User: How does an antibody grip a site made of loops, where small residues leave backbone exposed among aromatic and charged side chains? The target is a Vibrio OmpA family protein, possibly a single domain.

Target: MKKYLLSMMFIAMPAIGALEKSGTTQVDSVLSYSVFGSGDLTFNIKDRLGKCEGGFWFNKNDPGYEANISTLLSAFHANAKVNVQGHSEQRWAGSHSNYCHLYLIRLVK

Starting Fv: VH: QVQLQQSGDDLVKPGASVKLSCKASGYTFTDSFMDWIKQRPGQGLEWIGRIDPYNGITYYNEIFKGKATLTVDISSSTAYIQLSSLSSEDSAVYFCARTPKGPDLEIYWGQGTSVTVSS VL: DIQMTQSPASLSASVGETVTITCRTSGDINKVLAWYQQKQGKSPQLLVYNADKLADGVPSRFSGSGSVTQYTLKISSLQPEDFGNYYCQHLFFVPFTFGGGTKVEIK

Modelled complex:
Amino acid sequence: MKKYLLSMMFIAMPAIGALEKSGTTQVDSVLSYSVFGSGDLTFNIKDRLGKCEGGFWFNKNDPGYEANISTLLSAFHANAKVNVQGHSEQRWAGSHSNYCHLYLIRLVK
Amino acid sequence: QVQLQQSGDDLVKPGASVKLSCKASGYTFTDSFMDWIKQRPGQGLEWIGRIDPYNGITYYNEIFKGKATLTVDISSSTAYIQLSSLSSEDSAVYFCARTPKGPDLEIYWGQGTSVTVSS
Amino acid sequence: DIQMTQSPASLSASVGETVTITCRTSGDINKVLAWYQQKQGKSPQLLVYNADKLADGVPSRFSGSGSVTQYTLKISSLQPEDFGNYYCQHLFFVPFTFGGGTKVEIK
């Protein structure tokens, strides 16, 4: 019987951030950088999430960049109710406050 | 153990460019930011900018935009800073620093590289 | 940009004394602040992060405190190896500016 050496190789993968979900809240502030990073944009919500206490970030490398800007600005101007989700371990390079990488922003009534 | 080994000191002429290196070991290179900091005698520490080695995206202090260019080579776990159009104000020690992306900000600095710009 | 005002610029102390160094910020940085020690001719070494969390391997005689715009590094029972320069840095919003430094000298 041949004895096979089982080599368990754990490939070190980048940490996949937990998906943090808000309850129903409102956009509190929006910050848009013209040239810093890749058109980086951040926003915060009035009922902050503990793991996203700084807010949420996204930039031009995200396929939803322009659609999320439109949704975000509509929500901000209308003071609309939103639900927001973001990945807590995909940190924003512009701050070491806890910013989550925007997964989605949903307008609700 | 995190180690950042920076390239040797340089003596350069005004108007030239220099490229400094920072070789990282002891951690997954793409899991942390790499920052660059300038220290002139008597002027303290200035944050130059950072690069995310995962995607190559750079973030610059506005005062160093056009002066500094940050790059990485993932295959060698090495970060670089290129300083252009050197003048006497660029004479300083340049540090690389590994800044974690996670909540525990265990920041680790390289030994520094001294750049002297002489006429 | 958030300005960092560090005081004092220098101080003299004897071994065994307790010293404090203060860093004031021009805006709320939500405790996103680091303290570093730099000995002559060496690179800075992290002492404290997030205002009050001691970095790995740092002696417990170092402690940080503060919130909003005022932060303090305390060195209890100063040792010979503690003489050197100290810097604060905020990492709240880019650019990540440093305080002007404090030189701690032997009295």

Advisor: It has to satisfy polar groups and cover nonpolar surfaces without crowding either. All structures and binding changes here come from computation, not laboratory measurement. H: and L: mark the antibody's heavy and light chains, target residues have no prefix, and numbering is sequential along each chain.

User: With the starting Fv as the baseline, what do H:K101W and L:V32E do together?

Advisor: This mutant is a far poorer predicted binder. In the baseline, H:Lys101 in CDR-H3 hydrogen-bonds to Arg91 through its backbone, and L:Val32 in CDR-L1 rests against His96. The mutant has no reliable placement, so either the bulky indole or the new charge could be responsible.

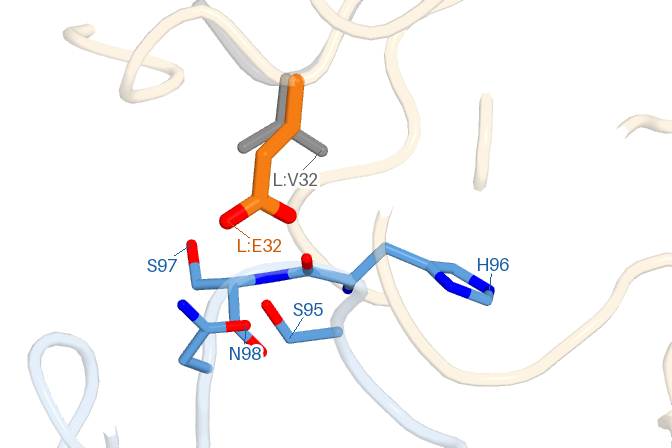
L:V32E near Ser95, His96, Ser97 and Asn98, overlaid on the baseline pose, with the old side chain gray, the new one orange and target residues blue. Only one of the repeated predictions is pictured each time, with dashes for its possible hydrogen bonds; only those that persist from model to model count as bonds in the text.

User: What about L:F92Y?

Advisor: Predicted affinity is lower. L:Phe92 in CDR-L3 lies against Ser97 and bonds to Ser95 through its backbone. Tyrosine adds only a hydroxyl, which may be awkward to accommodate, but the mutant's pose is too uncertain to tell.

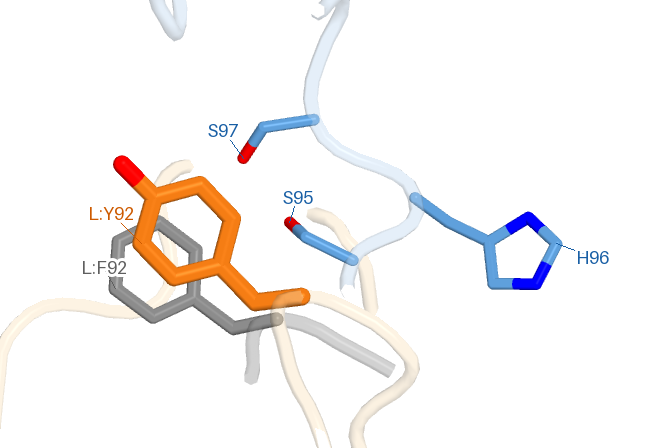
L:F92Y overlaid on the baseline pose, beside Ser95, His96 and Ser97.

User: And H:I57R, in CDR-H2?

Advisor: It is predicted to be deleterious. H:Ile57 sits against Gly37, and with arginine no dependable pose emerges. A long, positive side chain may fit poorly so near the target's backbone.

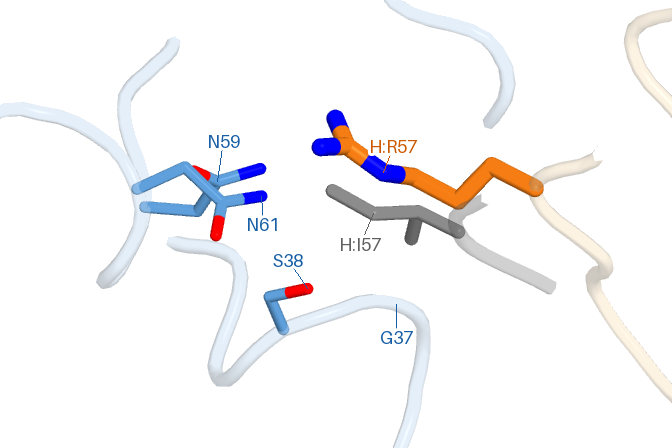
H:I57R with Gly37, Ser38, Asn59 and Asn61.

User: How do H:G102S and L:F93I fare as a pair?

Advisor: They are predicted to be beneficial, and both enter the baseline. H:Gly102 only grazes Arg91, while serine brushes both it and Glu89. L:Phe93 lies against Trp92, Ser95 and Tyr99, whereas isoleucine just skims Tyr33 and Gly94.

Elsewhere, the H:Pro100 backbone gains a hydrogen bond to Arg91 and L:Val32 reaches Ser97, while H:Tyr59 loses its bond to Asp40 and H:Leu105 leaves His96. The loops may be settling differently, but neither substitution can be credited alone.

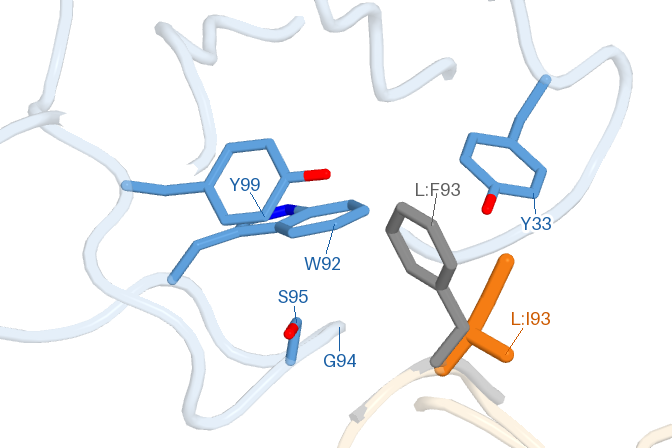
L:F93I with Tyr33, Trp92, Gly94, Ser95 and Tyr99.

User: What happens with H:T28V plus H:K101T?

Advisor: Predicted affinity is much lower. H:Thr28 in CDR-H1 has no consistent target contact, whereas H:Lys101 now lies along Gln90 and bonds backbone to backbone with Arg91. The mutant cannot be placed with confidence. Short, branched threonine at H:101 is the likelier cause, though the pairing leaves that open.

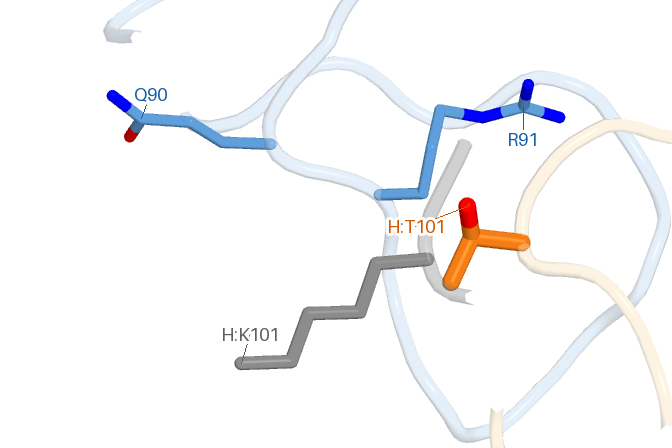
H:K101T beside Gln90 and Arg91.

User: What does L:F96N do?

Advisor: It is predicted to be severely damaging. The L:Phe96 ring in CDR-L3 covers Gly94 and Ser95, and asparagine yields no trustworthy pose. A small polar amide probably cannot replace a broad face lying on the target's backbone.

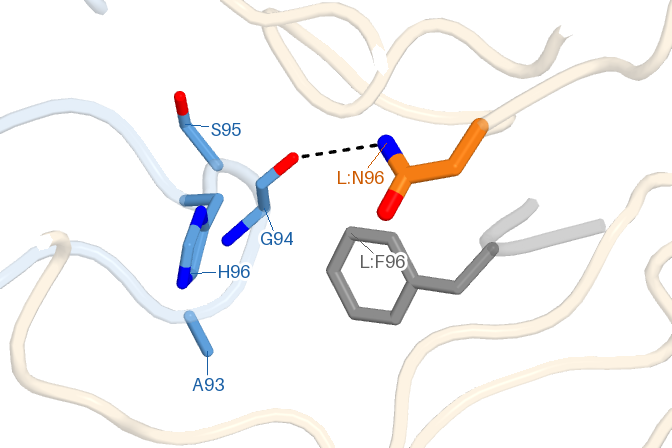
L:F96N with Ala93, Gly94, Ser95 and His96.

User: And H:R50M?

Advisor: The mutant is a much poorer predicted binder, with no well-defined complex. H:Arg50 in CDR-H2 presses against Ala93 and hydrogen-bonds to its backbone and to His96. Methionine keeps much of the length but lacks the guanidinium donors, which likely explains the loss.

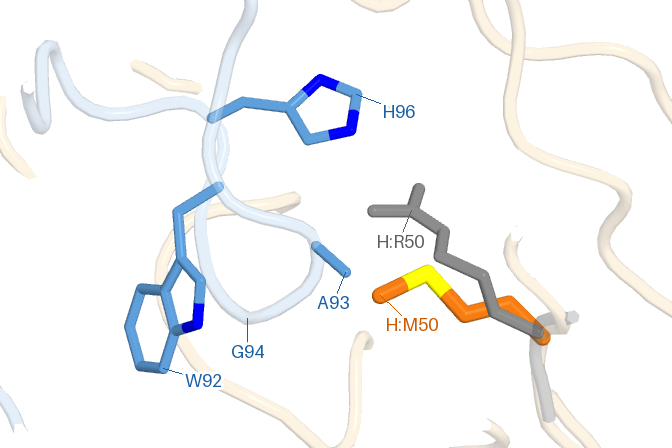
H:R50M superimposed on the baseline pose, near Trp92, Ala93, Gly94 and His96.

User: What about H:K101F by itself?

Advisor: It is predicted to be strongly deleterious, and the pose becomes uncertain. Phenylalanine could in principle keep the backbone bond to Arg91, so the lysine side chain beside Gln90 seems to matter. A need for its flexibility or charge would also fit the tryptophan and threonine mutants.

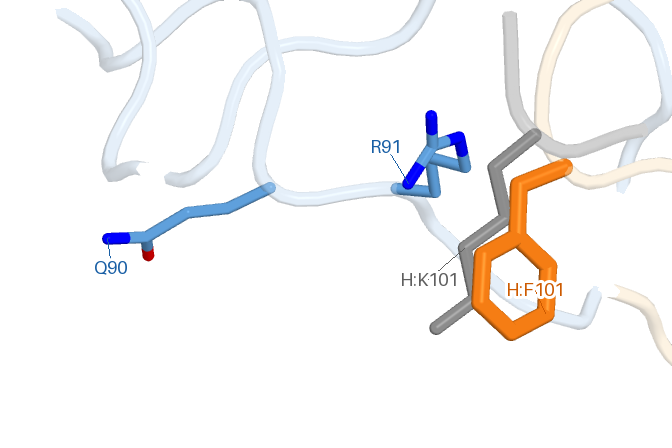
H:K101F beside Gln90 and Arg91.

User: How does H:N55A compare?

Advisor: It is predicted to be neutral, so the baseline keeps asparagine. Either residue at this CDR-H2 position makes only glancing contact with Asn61, suggesting that the amide contributes little.

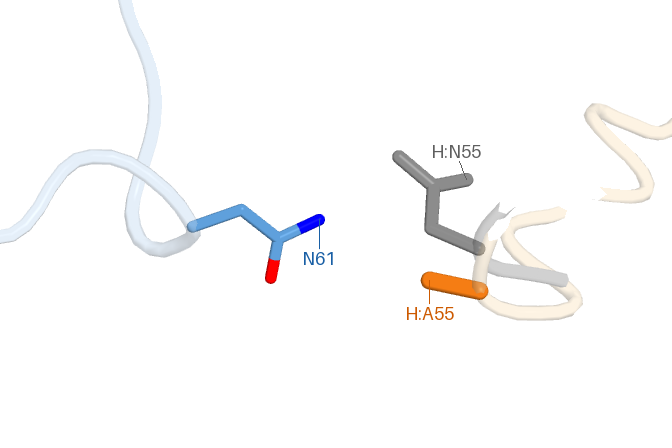
H:N55A next to Asn61.

User: And L:L91E?

Advisor: Predicted affinity is far lower. L:Leu91 in CDR-L3 nestles against His96, and their backbones share a hydrogen bond. Glutamate gives no credible pose, perhaps because it buries a charge where a nonpolar surface meets the histidine ring.

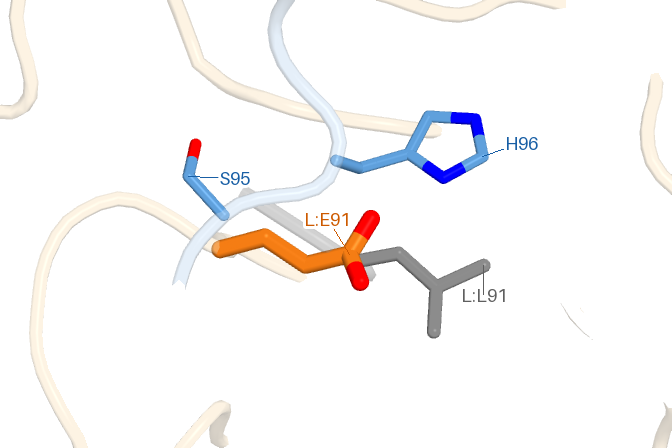
L:L91E with Ser95 and His96.

User: What comes of combining H:F33R and H:Y59W?

Advisor: The combination is predicted to be highly damaging. H:Phe33 in CDR-H1 contacts Trp92 and Ala93, while H:Tyr59 in CDR-H2 spans Phe36, Gly37 and Ala93. Arginine swaps a ring for a charge and tryptophan needs more room, but the mutant's placement is unresolved and their effects cannot be separated.

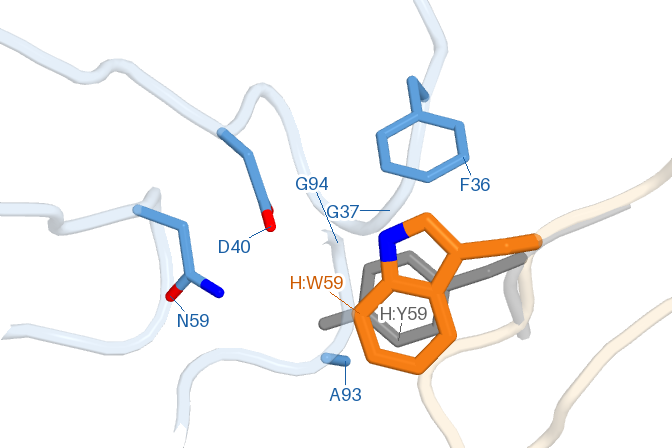
H:Y59W overlaid on the baseline pose, with Phe36, Gly37, Asp40, Asn59, Ala93 and Gly94.

User: And H:T28V with L:F96S?

Advisor: This is a far poorer predicted binder, without a reliable pose. H:Thr28 has no steady contact to lose, but serine removes the ring covering Gly94 and Ser95. That echoes L:F96N and points toward L:96, although H:T28V is not tested alone.

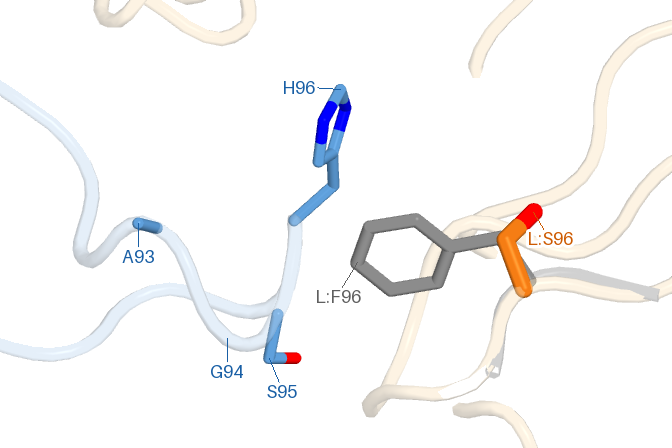
L:F96S superimposed on the baseline pose, near Ala93, Gly94, Ser95 and His96.

User: What does H:I57D do?

Advisor: It is predicted to be advantageous and joins the baseline. Isoleucine simply rests against Gly37 and Ser38. Aspartate keeps the Gly37 contact and hydrogen-bonds to Ser38, Asn59 and Asn61. Nearby, H:Thr58 gains a backbone bond with Gly37, and H:Tyr59 again touches and bonds to Asp40.

These gains apparently outweigh having a like charge near Asp40. The patch seems to suit a short hydrogen-bond acceptor, which would also explain the result with arginine, a long donor.

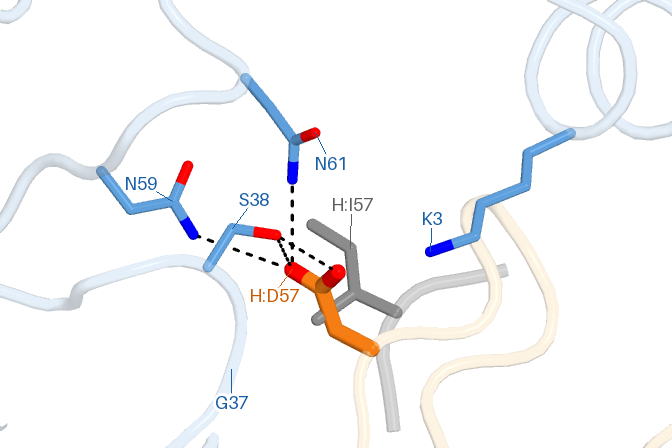
H:I57D with Lys3, Gly37, Ser38, Asn59 and Asn61.

User: How about H:P103S, in CDR-H3?

Advisor: Predicted affinity is sharply lower. Proline lightly touches Glu89 and Arg91, and serine only Arg91. L:Ile93 gains contact with Trp92 and L:Phe96 with His96, but H:Pro100 loses its backbone bond to Arg91. Proline restricts backbone rotation, so it may matter mainly for holding the loop's shape.

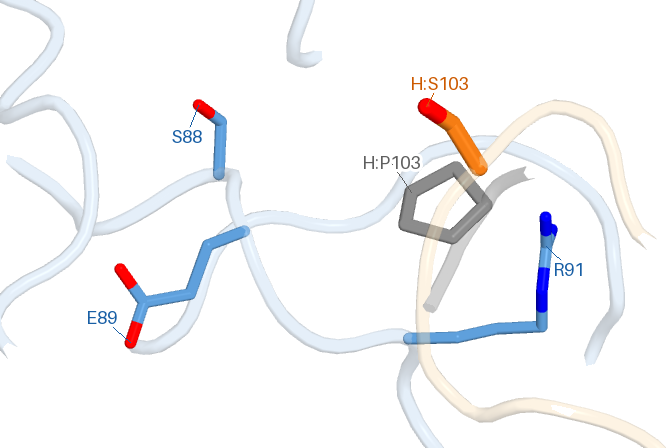
H:P103S with Ser88, Glu89 and Arg91.

User: And L:V94I?

Advisor: The mutant is a better predicted binder and becomes the baseline. Like valine, isoleucine at this CDR-L3 position contacts Phe36 and Gly94 and bonds to the Gly94 backbone. Neighbouring L:Ile93 also gains contact with Trp92. The extra carbon plausibly fills the space more snugly while preserving the branched shape.

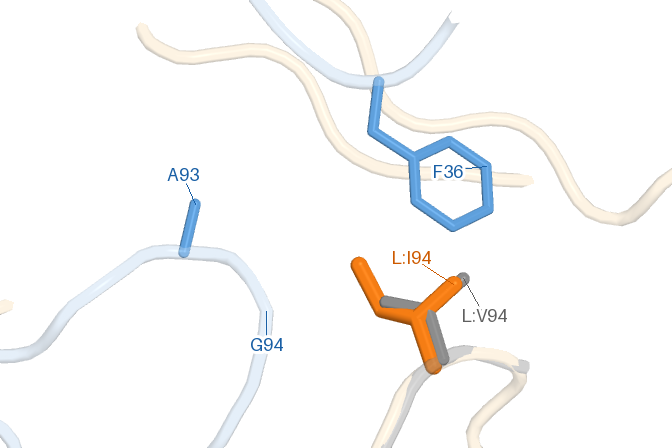
L:V94I with Phe36, Ala93 and Gly94.

User: What about H:F33Y together with H:P103S?

Advisor: The pair is predicted to be strongly deleterious. H:Phe33 contacts Arg91, Trp92 and Ala93, but tyrosine keeps only Ala93. H:Ser103 skims Arg91 and Asn98 instead of Glu89 and Arg91, and H:Asp57 loses its Gly37 contact and Asn59 bond.

H:Thr99 and H:Leu105 reach His96, and L:Ile93 reaches Leu31, evidently without compensating. Since H:P103S alone is damaging in the previous baseline, the tyrosine's share is unclear.

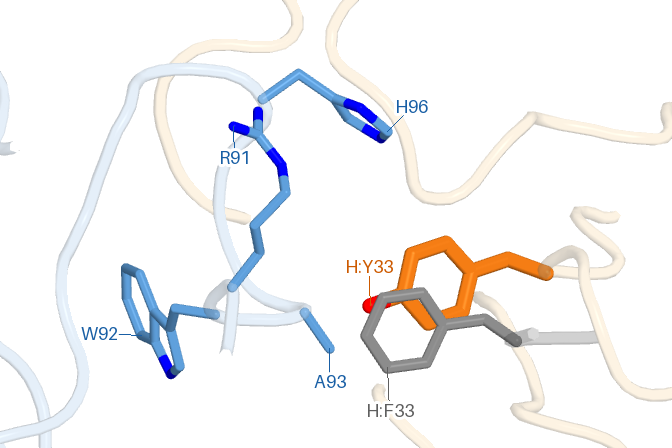
H:F33Y with Arg91, Trp92, Ala93 and His96.

User: And H:P103S alone, in the baseline carrying L:Ile94?

Advisor: Predicted affinity is again much lower. Serine replaces proline's faint contacts with a backbone hydrogen bond to Arg91, and H:Thr99 gains contact with His96. These contacts do not explain the loss, though reduced loop rigidity would fit every H:Ser103 mutant.

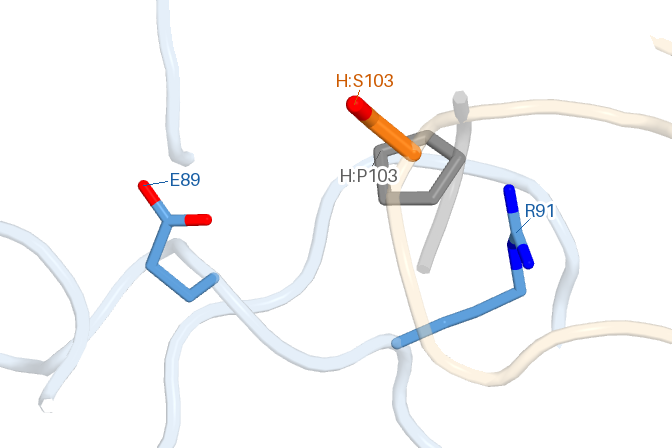
H:P103S beside Glu89 and Arg91.

User: Which design is best overall?

Advisor: The baseline carrying H:I57D, H:G102S, L:F93I and L:V94I. It is a far better predicted binder than the starting Fv, with a confidently modelled interface in which the H:Ser102 backbone also bonds to Arg91.

Final Fv: VH: QVQLQQSGDDLVKPGASVKLSCKASGYTFTDSFMDWIKQRPGQGLEWIGRIDPYNGDTYYNEIFKGKATLTVDISSSTAYIQLSSLSSEDSAVYFCARTPKSPDLEIYWGQGTSVTVSS VL: DIQMTQSPASLSASVGETVTITCRTSGDINKVLAWYQQKQGKSPQLLVYNADKLADGVPSRFSGSGSVTQYTLKISSLQPEDFGNYYCQHLFIIPFTFGGGTKVEIK

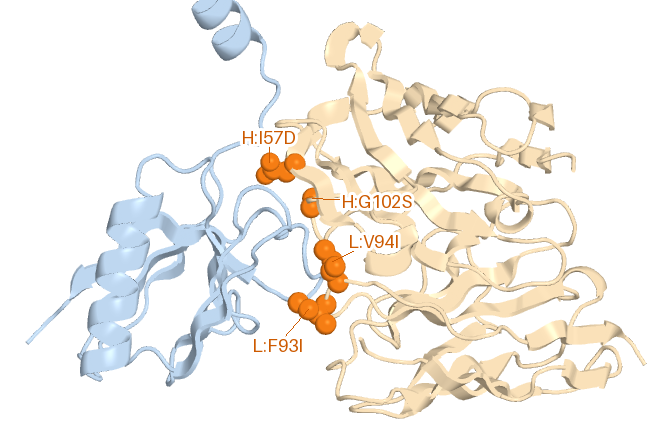
The final complex, with the target pale blue, the binder pale orange and side chains that differ from the start as orange spheres.

User: So what does this target want from a binder?

Advisor: The predictions favor close contact and backbone hydrogen bonds along the target loop from Gln90 to Ser97. That means arginine at H:50 for Ala93 and His96, lysine at H:101 beside Gln90, and proline at H:103, probably to shape CDR-H3 against Arg91. They also favor nonpolar cover from L:Leu91 at His96, L:Phe96 over Gly94 and Ser95, and L:Ile94 against Phe36 and Gly94, with phenylalanine retained at L:92.

The neighbouring polar patch of Ser38, Asn59 and Asn61 suits a short acceptor, aspartate, at H:57. H:Phe33, H:Tyr59 and L:Val32 line the interface and are sensible to keep, though none is changed alone. H:Ser102 and L:Ile93 are supported only as a pair, and H:55 tolerates alanine.

The predictions argue against arginine at H:57, methionine at H:50, a ring at H:101, serine at H:103, a charge at L:91, an added hydroxyl at L:92 and small polar residues at L:96.